# Fitting a nanobody to a Caldicellulosiruptor nucleotidyltransferase domain

This site on a Caldicellulosiruptor nucleotidyltransferase domain-containing protein poses a mixed chemical problem. Helical aromatic residues offer broad nonpolar surfaces, but acidic and basic side chains lie close by. A binder has to cover the rings without burying charges that lack partners.

Target sequence: MIDLELVKSIIIQNLKNLGINVQDVYIFGSRSRSDFSEESDYDIFTVIDDYNGYNKKQLWWTLYKSLHEEFPCIAFDILIRTVKEFEIEKQVVNTLSHEVFIEGKKI

Starting nanobody: DVQLVESGGGVVQPGGSLRLSCVASGYIDDLLFMGWYRQAPGKEREKVAHIYIENYLEYADSAKGRFTISRDESKNTVYLQMNSLRPEDTAAYYCRAKLLDEREGYWGQGTLVTVSS

Here is the predicted structure of the unmutated complex.
């Protein structure tokens, strides 16, 4: 198990540098994987206050690069939502936010 | 929806070369990366190479120095140049694409590569 406190701190610090506050970070995962090559993936779901003028791809790249530099052998699957988006989407079946709401673990 | 079509597989002798192509079509505006995976008979599918946004490249140890991933954005095509092929490179090669806000991504149907003397 990788150091989840370090993962969280990297996410918080890198987004703080962009003026973005992190509300929560969750891990979640597909326990019914049909592809063994993905067994090392970490599914990371970050809830933020606001995009602060950045688009999602910019934020995704910021987090992915920072995590990959610290954990080069770990595959990360990174998802980002605002609090408003998460609150709306978590009630909608078959969304990623719903999966996190049901099975996610806050870190 | 994204569709991925691989081509370029075939049979080669050890030491030979092949160039695989993967053409992406459909809605690709949110593309984060494309890449290649392979699965040999009786083995798990494994990453070979990825090309990410910002032209960041990533290779598995088994591919470093022999394989090169590249992209032609005008054709929405990603290539895998495979040199110095060995029998252990024999596998089905699959293209993968990952888009923003999608967990599982997309896979192609695969193209077969056989390296035998």
């Amino acid at each position: 198990m990788i150091d989840l406190e370090l993962v969280k701190s990297i996410i918080i610090q890198n987004l703080k540098n962009l003026g973005i506050n992190v509300q929560d970070v969750y891990i979640f995962g597909s326990r019914s994987r049909s592809d063994f090559s993905e067994e090392s993936d970490y599914d990371i779901f970050t809830v933020i206050d606001d995009y602060n003028g950045y688009n999602k791809k910019q934020l995704w790249w910021t987090l992915y690069k920072s995590l990959h530099e610290e954990f080069p052998c770990i595959a990360f699957d990174i998802l980002i939502r605002t609090v408003k988006e998460f609150e709306i989407e978590k009630q909608v079946v078959n969304t990623l936010s719903h999966e996190v709401f049901i099975e996610g673990k806050k870190i | 929806d994204v569709q991925l079509v691989e081509s370029g597989g075939g049979v080669v002798q050890p030491g030979g070369s092949l160039r695989l192509s993967c053409v992406a079509s459909g809605y690709i505006d949110d593309l984060l990366f494309m890449g290649w995976y392979r699965q040999a008979p009786g083995k798990e599918r494994e990453k070979v190479a990825h090309i990410y946004i910002e032209n960041y490249l990533e290779y598995a140890d088994s591919a470093k120095g022999r394989f090169t991933i590249s992209r032609d954005e005008s054709k929405n095509t990603v290539y895998l140049q495979m040199n110095s092929l060995r029998p252990e490179d024999t596998a089905a090669y699959y293209c993968r694409a990952k888009l923003l806000d999608e967990r599982e991504g997309y896979w192609g149907q695969g193209t077969l590569v056989t390296v035998s003397s």

Numbering is sequential along each chain, not by an antibody scheme. All structures and effects on binding are computed rather than measured, and reflect how a structure prediction model rates the interface. Each mutant is built on the incumbent, the best design so far, and its mutations carry forward only if it improves on that design.

## 1. Leu32→Phe and Lys98→Trp

As a result of Leu32→Phe and Lys98→Trp, predicted affinity drops sharply. In the incumbent, Leu32 in CDR1 rests against target Lys57 and Trp60, while Lys98 in CDR3 forms a salt bridge with target Asp77. The mutant has no reliable placement, so crowding and lost charge pairing are both possible causes.

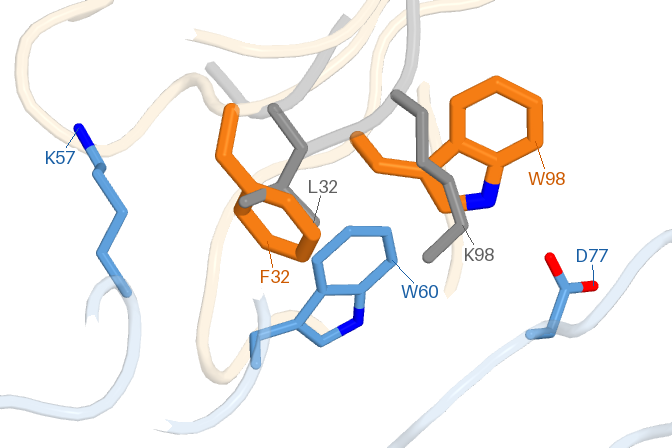
Leu32→Phe and Lys98→Trp near target Lys57, Trp60 and Asp77, with old side chains gray, new ones orange and target residues blue. Dashes in these pictures mark polar contacts in a single prediction; the text follows the consensus of the predictions, so the two can differ.

## 2. Glu58→Asp

The binder carrying Glu58→Asp roughly matches the incumbent in predicted binding. This CDR2 glutamate hydrogen-bonds to target His68, which the shorter aspartate only grazes. The bond appears dispensable, but with no gain the incumbent stays.

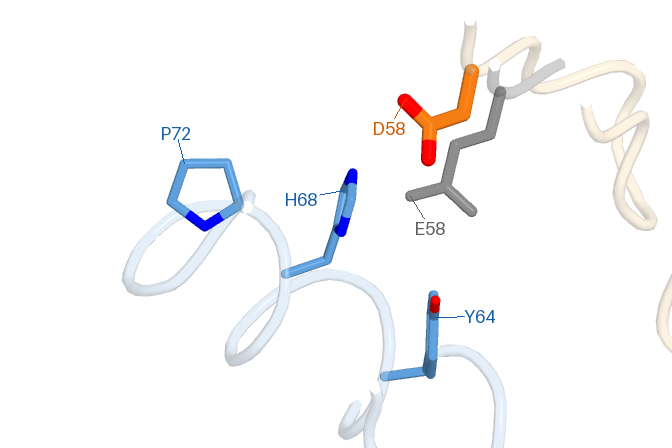
Glu58→Asp near target Tyr64, His68 and Pro72.

## 3. Glu54→Asp and Arg103→Lys

The model estimates that Glu54→Asp with Arg103→Lys greatly diminishes binding. Glu54 in CDR2 lies against target Trp61. Arg103 in CDR3 touches target Phe28, Asp43 and Leu96 and pairs with Glu99. Both charges survive, yet no dependable complex emerges, suggesting that reach or shape matters at one or both positions.

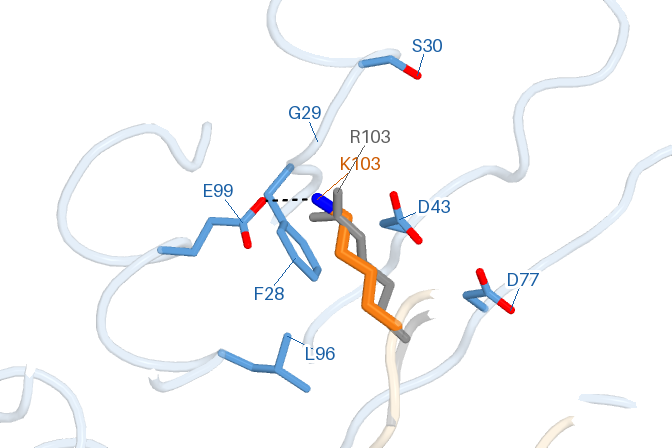
Arg103→Lys near target Phe28, Asp43, Leu96 and Glu99.

## 4. Leu99→Val

Under Leu99→Val, predicted affinity goes up, and this mutant becomes the incumbent. Neither side chain makes steady contact with the target, and binder Arg103 loses its packing against target Asp43. The contacts do not explain the gain, though a β-branched residue might help shape CDR3.

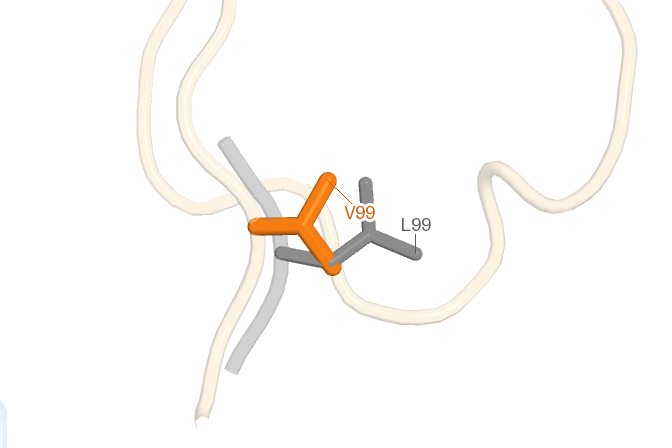
Leu99→Val, with no target residue close enough to draw.

## 5. Asp101→Glu and Arg103→Tyr

Predicted binding for the Asp101→Glu, Arg103→Tyr mutant is weaker than for the incumbent. Glu101 in CDR3 preserves the aspartate's salt bridges to target Lys56 and Arg81. Tyr103 contacts target Ser30, Leu96 and Glu99, but replaces the Glu99 salt bridge with a hydrogen bond. That exchange is a plausible cost, although neither mutation is tested alone.

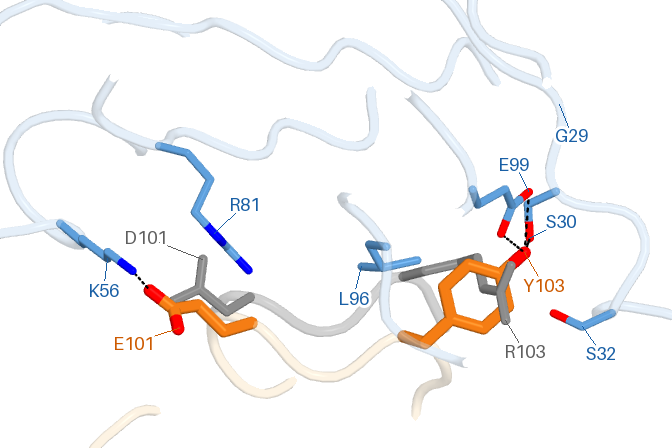
Arg103→Tyr and Asp101→Glu near target Lys56, Arg81, Leu96 and Glu99.

## 6. Phe33→Leu and Asp101→Tyr

Relative to the incumbent, Phe33→Leu with Asp101→Tyr is predicted to disfavor complex formation. Position 33 in CDR1 loses its faint contact with target Trp60. Tyr101 lies against target Lys56, Leu79 and Ile80 and hydrogen-bonds to the Ile80 backbone, while binder Arg103 gains a salt bridge to target Asp43. These additions may not repay the loss of Asp101's salt bridges.

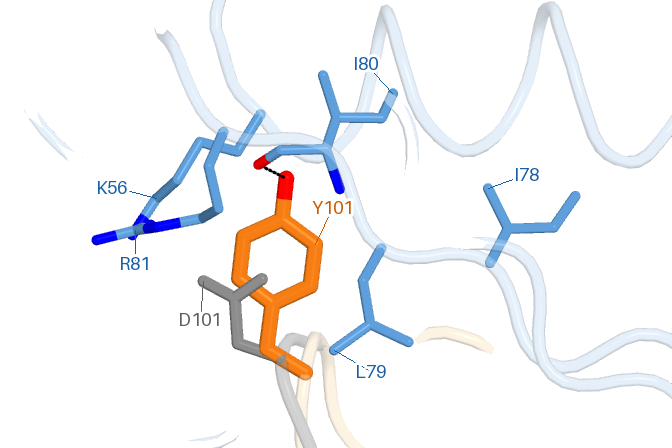
Asp101→Tyr near target Lys56, Leu79, Ile80 and Arg81.

## 7. Asp30→Asn and Leu32→Tyr

With Asp30→Asn and Leu32→Tyr, computed affinity decreases. Position 30 in CDR1 still only brushes target Lys57. Tyr32 keeps the Trp60 contact and hydrogen-bonds to target Asp77, but binder Lys98 loses its bridge to that same aspartate. Binder Tyr52 also leaves target Trp61. Despite new hydrogen bonds elsewhere, the tyrosine may be displacing a better partner.

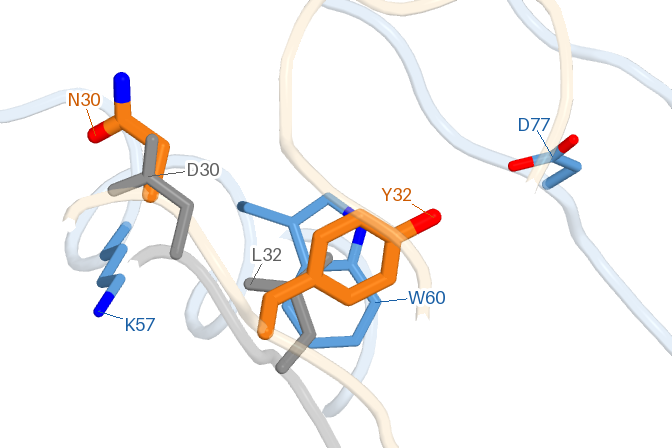
Leu32→Tyr and Asp30→Asn near target Lys57, Trp60 and Asp77.

## 8. Leu32→Arg

The binder carrying Leu32→Arg falls far short of the incumbent in predicted binding. Leucine sits against target Trp60, whereas the arginine mutant cannot be placed with confidence. Together with the phenylalanine and tyrosine mutants, this suggests a spot suited to a modest aliphatic side chain.

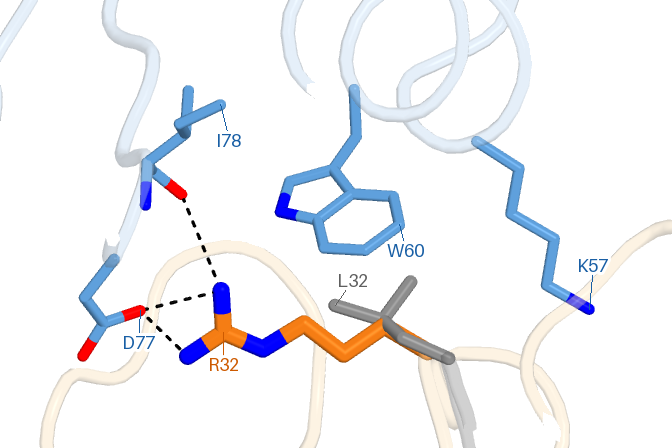
Leu32→Arg near target Lys57, Trp60, Asp77 and Ile78.

## 9. Asp101→Met

The model estimates that Asp101→Met diminishes binding. Methionine touches target Leu79 and Arg81 but cannot form the salt bridges to Lys56 and Arg81. As a lone mutation, it supports the inference that this basic patch prefers a carboxylate to added nonpolar contact.

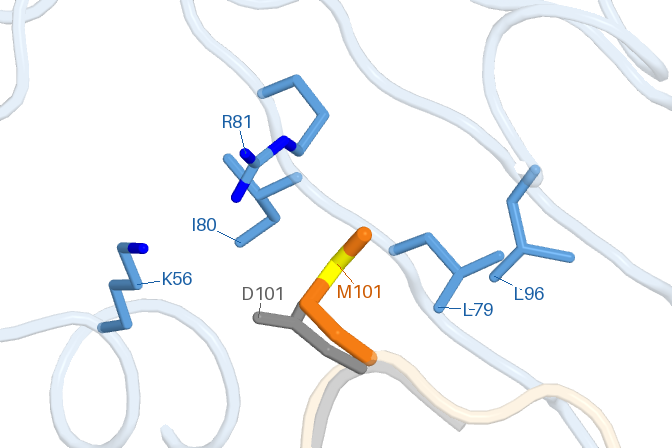
Asp101→Met near target Lys56, Leu79 and Arg81.

## 10. Glu54→Val and Lys98→Glu

Under Glu54→Val and Lys98→Glu, predicted affinity goes down steeply. Val54 still meets target Trp61, although binder Ile53 loses contact with that ring. Glu98 puts a negative charge beside target Asp77, where lysine supplied a salt bridge. Repulsion is the likelier cause, but the valine may contribute.

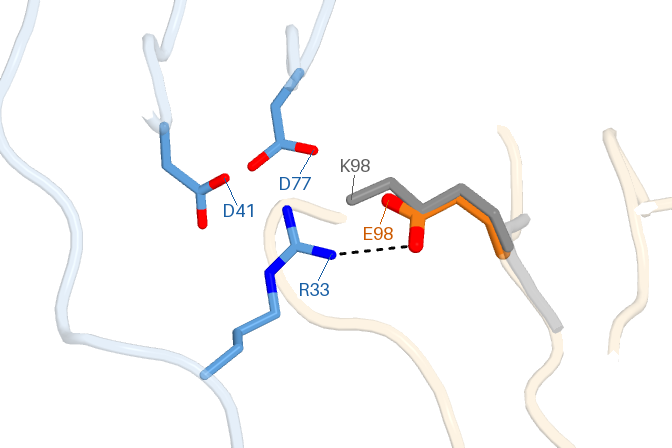
Lys98→Glu near target Arg33, Asp41 and Asp77.

## 11. Ile53→Pro and Glu58→Asp

Predicted binding for the Ile53→Pro, Glu58→Asp mutant is stronger than for the incumbent, so both mutations carry forward. Pro53 in CDR2 gives up target Lys57 but keeps Trp60 and Trp61, and Asp58 again loses the His68 hydrogen bond. Binder Phe33 now settles against Trp60, Glu54 hydrogen-bonds to Trp61, and the Leu31 backbone bonds to Lys57.

Glu58→Asp alone was neutral in an earlier background, which points toward the proline. Its compact, rigid ring may let neighboring residues sit better.

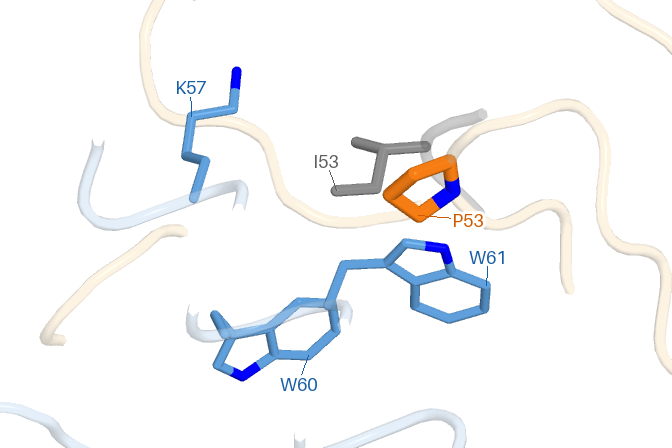
Ile53→Pro near target Lys57, Trp60 and Trp61.

## 12. Leu31→Ile and Pro53→Ile

Relative to the incumbent, Leu31→Ile with Pro53→Ile is predicted to disfavor complex formation. Ile53 regains target Lys57, but position 31 in CDR1 loses its backbone hydrogen bond to that residue. Binder Glu54 loses its bond to target Trp61, and binder Tyr56 leaves target Lys65. This fits a useful role for proline without separating the mutations.

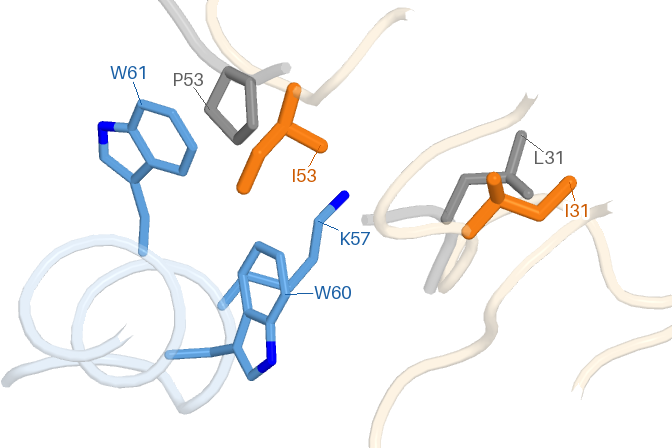
Pro53→Ile and Leu31→Ile near target Lys57, Trp60 and Trp61.

## 13. Phe33→Tyr and Tyr52→Trp

As a result of Phe33→Tyr and Tyr52→Trp, predicted affinity decreases. Tyr33 keeps the contact with target Trp60. Trp52 in CDR2 still covers target Trp60, Trp61 and Tyr64 but lacks tyrosine's hydrogen bond to Tyr64, and binder Pro53 slips off Trp60. A larger ring may be a poor trade for the hydroxyl.

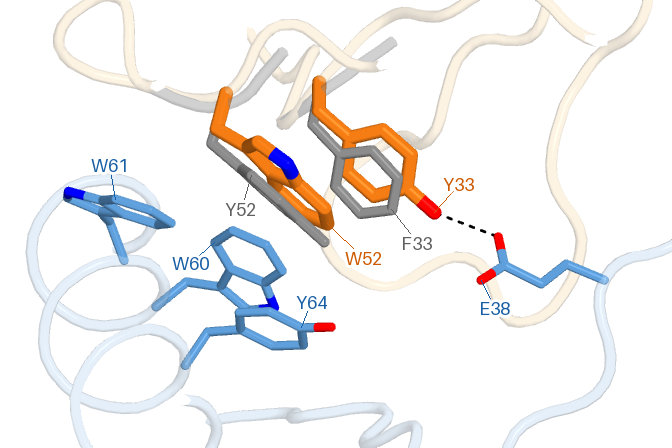
Tyr52→Trp and Phe33→Tyr near target Trp60, Trp61 and Tyr64.

## 14. Asp30→Ala and Pro53→Met

The binder carrying Asp30→Ala and Pro53→Met underperforms the incumbent in predicted binding. Position 30 remains marginal to target Lys57, while Met53 reaches Lys57, keeps Trp61 and loses Trp60. A flexible chain may fit this spot less well than proline, though the alanine's share is unknown.

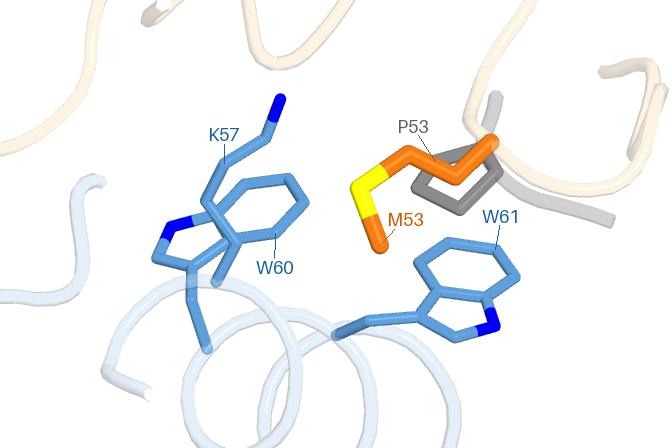
Pro53→Met near target Lys57, Trp60 and Trp61.

## 15. Asp30→Leu and Gly105→Ser

The model estimates that Asp30→Leu with Gly105→Ser boosts binding, making this mutant the incumbent. Leu30, like the aspartate, only skims target Lys57. In CDR3, where glycine had no steady contact, Ser105 hydrogen-bonds to target Glu39 through both backbone and side chain. Donors suit this loop carboxylate and could explain the gain, but the serine is not tested alone.

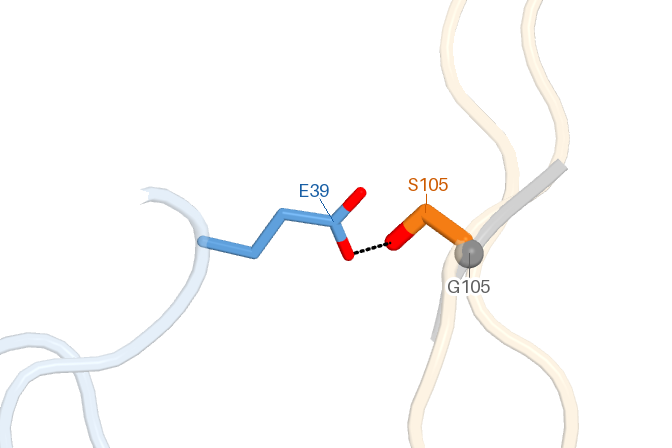
Gly105→Ser beside target Glu39.

## 16. Tyr52→Ala and Asp58→Val

Under Tyr52→Ala and Asp58→Val, predicted affinity falls a long way. Ala52 scarcely reaches target Trp61 and Tyr64 and cannot make tyrosine's hydrogen bond, while Val58 stays peripheral. Binder His50 and Tyr56 pick up contacts with target Tyr64, but these apparently cannot replace the missing ring.

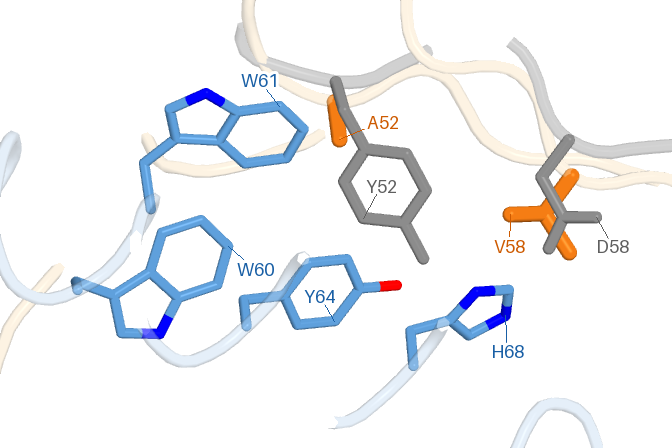
Tyr52→Ala and Asp58→Val near target Trp60, Trp61, Tyr64 and His68.

## The resulting design

The best design is mutant 15, carrying Asp30→Leu, Ile53→Pro, Glu58→Asp, Leu99→Val and Gly105→Ser. Its predicted binding is far better than that of the starting nanobody, with moderate confidence in the modelled interface.

Final sequence: DVQLVESGGGVVQPGGSLRLSCVASGYIDLLLFMGWYRQAPGKEREKVAHIYPENYLDYADSAKGRFTISRDESKNTVYLQMNSLRPEDTAAYYCRAKVLDERESYWGQGTLVTVSS

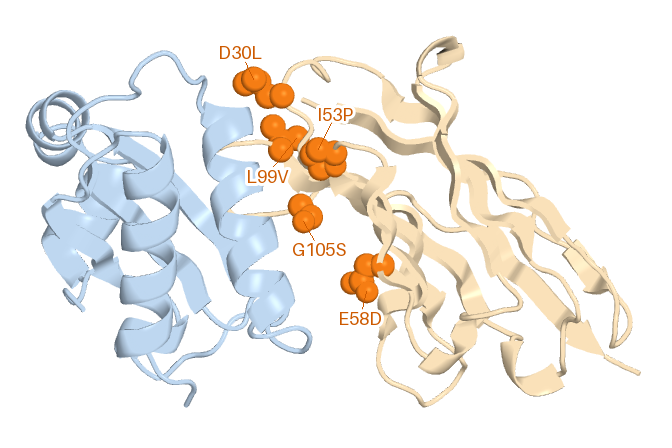
The final complex, with the target pale blue, the binder pale orange and side chains that differ from the start as orange spheres.

## What this target wants

On the helical patch of target Trp60, Trp61 and Tyr64, the predictions favor closely fitted side chains: the binder's aliphatic Leu32, aromatic Phe33, compact Pro53, and Tyr52 with both ring and hydroxyl. Binder Glu54 and Tyr56 add contacts to Trp61, and the CDR1 backbone hydrogen-bonds to target Lys57.

Around that patch, they favor complementary polar groups. Binder Lys98 meets target Asp77, Asp101 meets Lys56 and Arg81, and Arg103 meets Asp43 and Glu99. Binder Ser105 and framework Trp107 hydrogen-bond to target Glu39. Valine is preferred to leucine at binder position 99 for reasons that remain unclear, while positions 30 and 58 end up with little direct contact.

The predictions argue against bulk or positive charge at binder position 32, an acid at 98, removing the ring at 52, and trading salt bridges for extra packing. Several of these lessons rest on paired mutations, so the evidence for single positions is firmest at Leu32, Val99 and Asp101.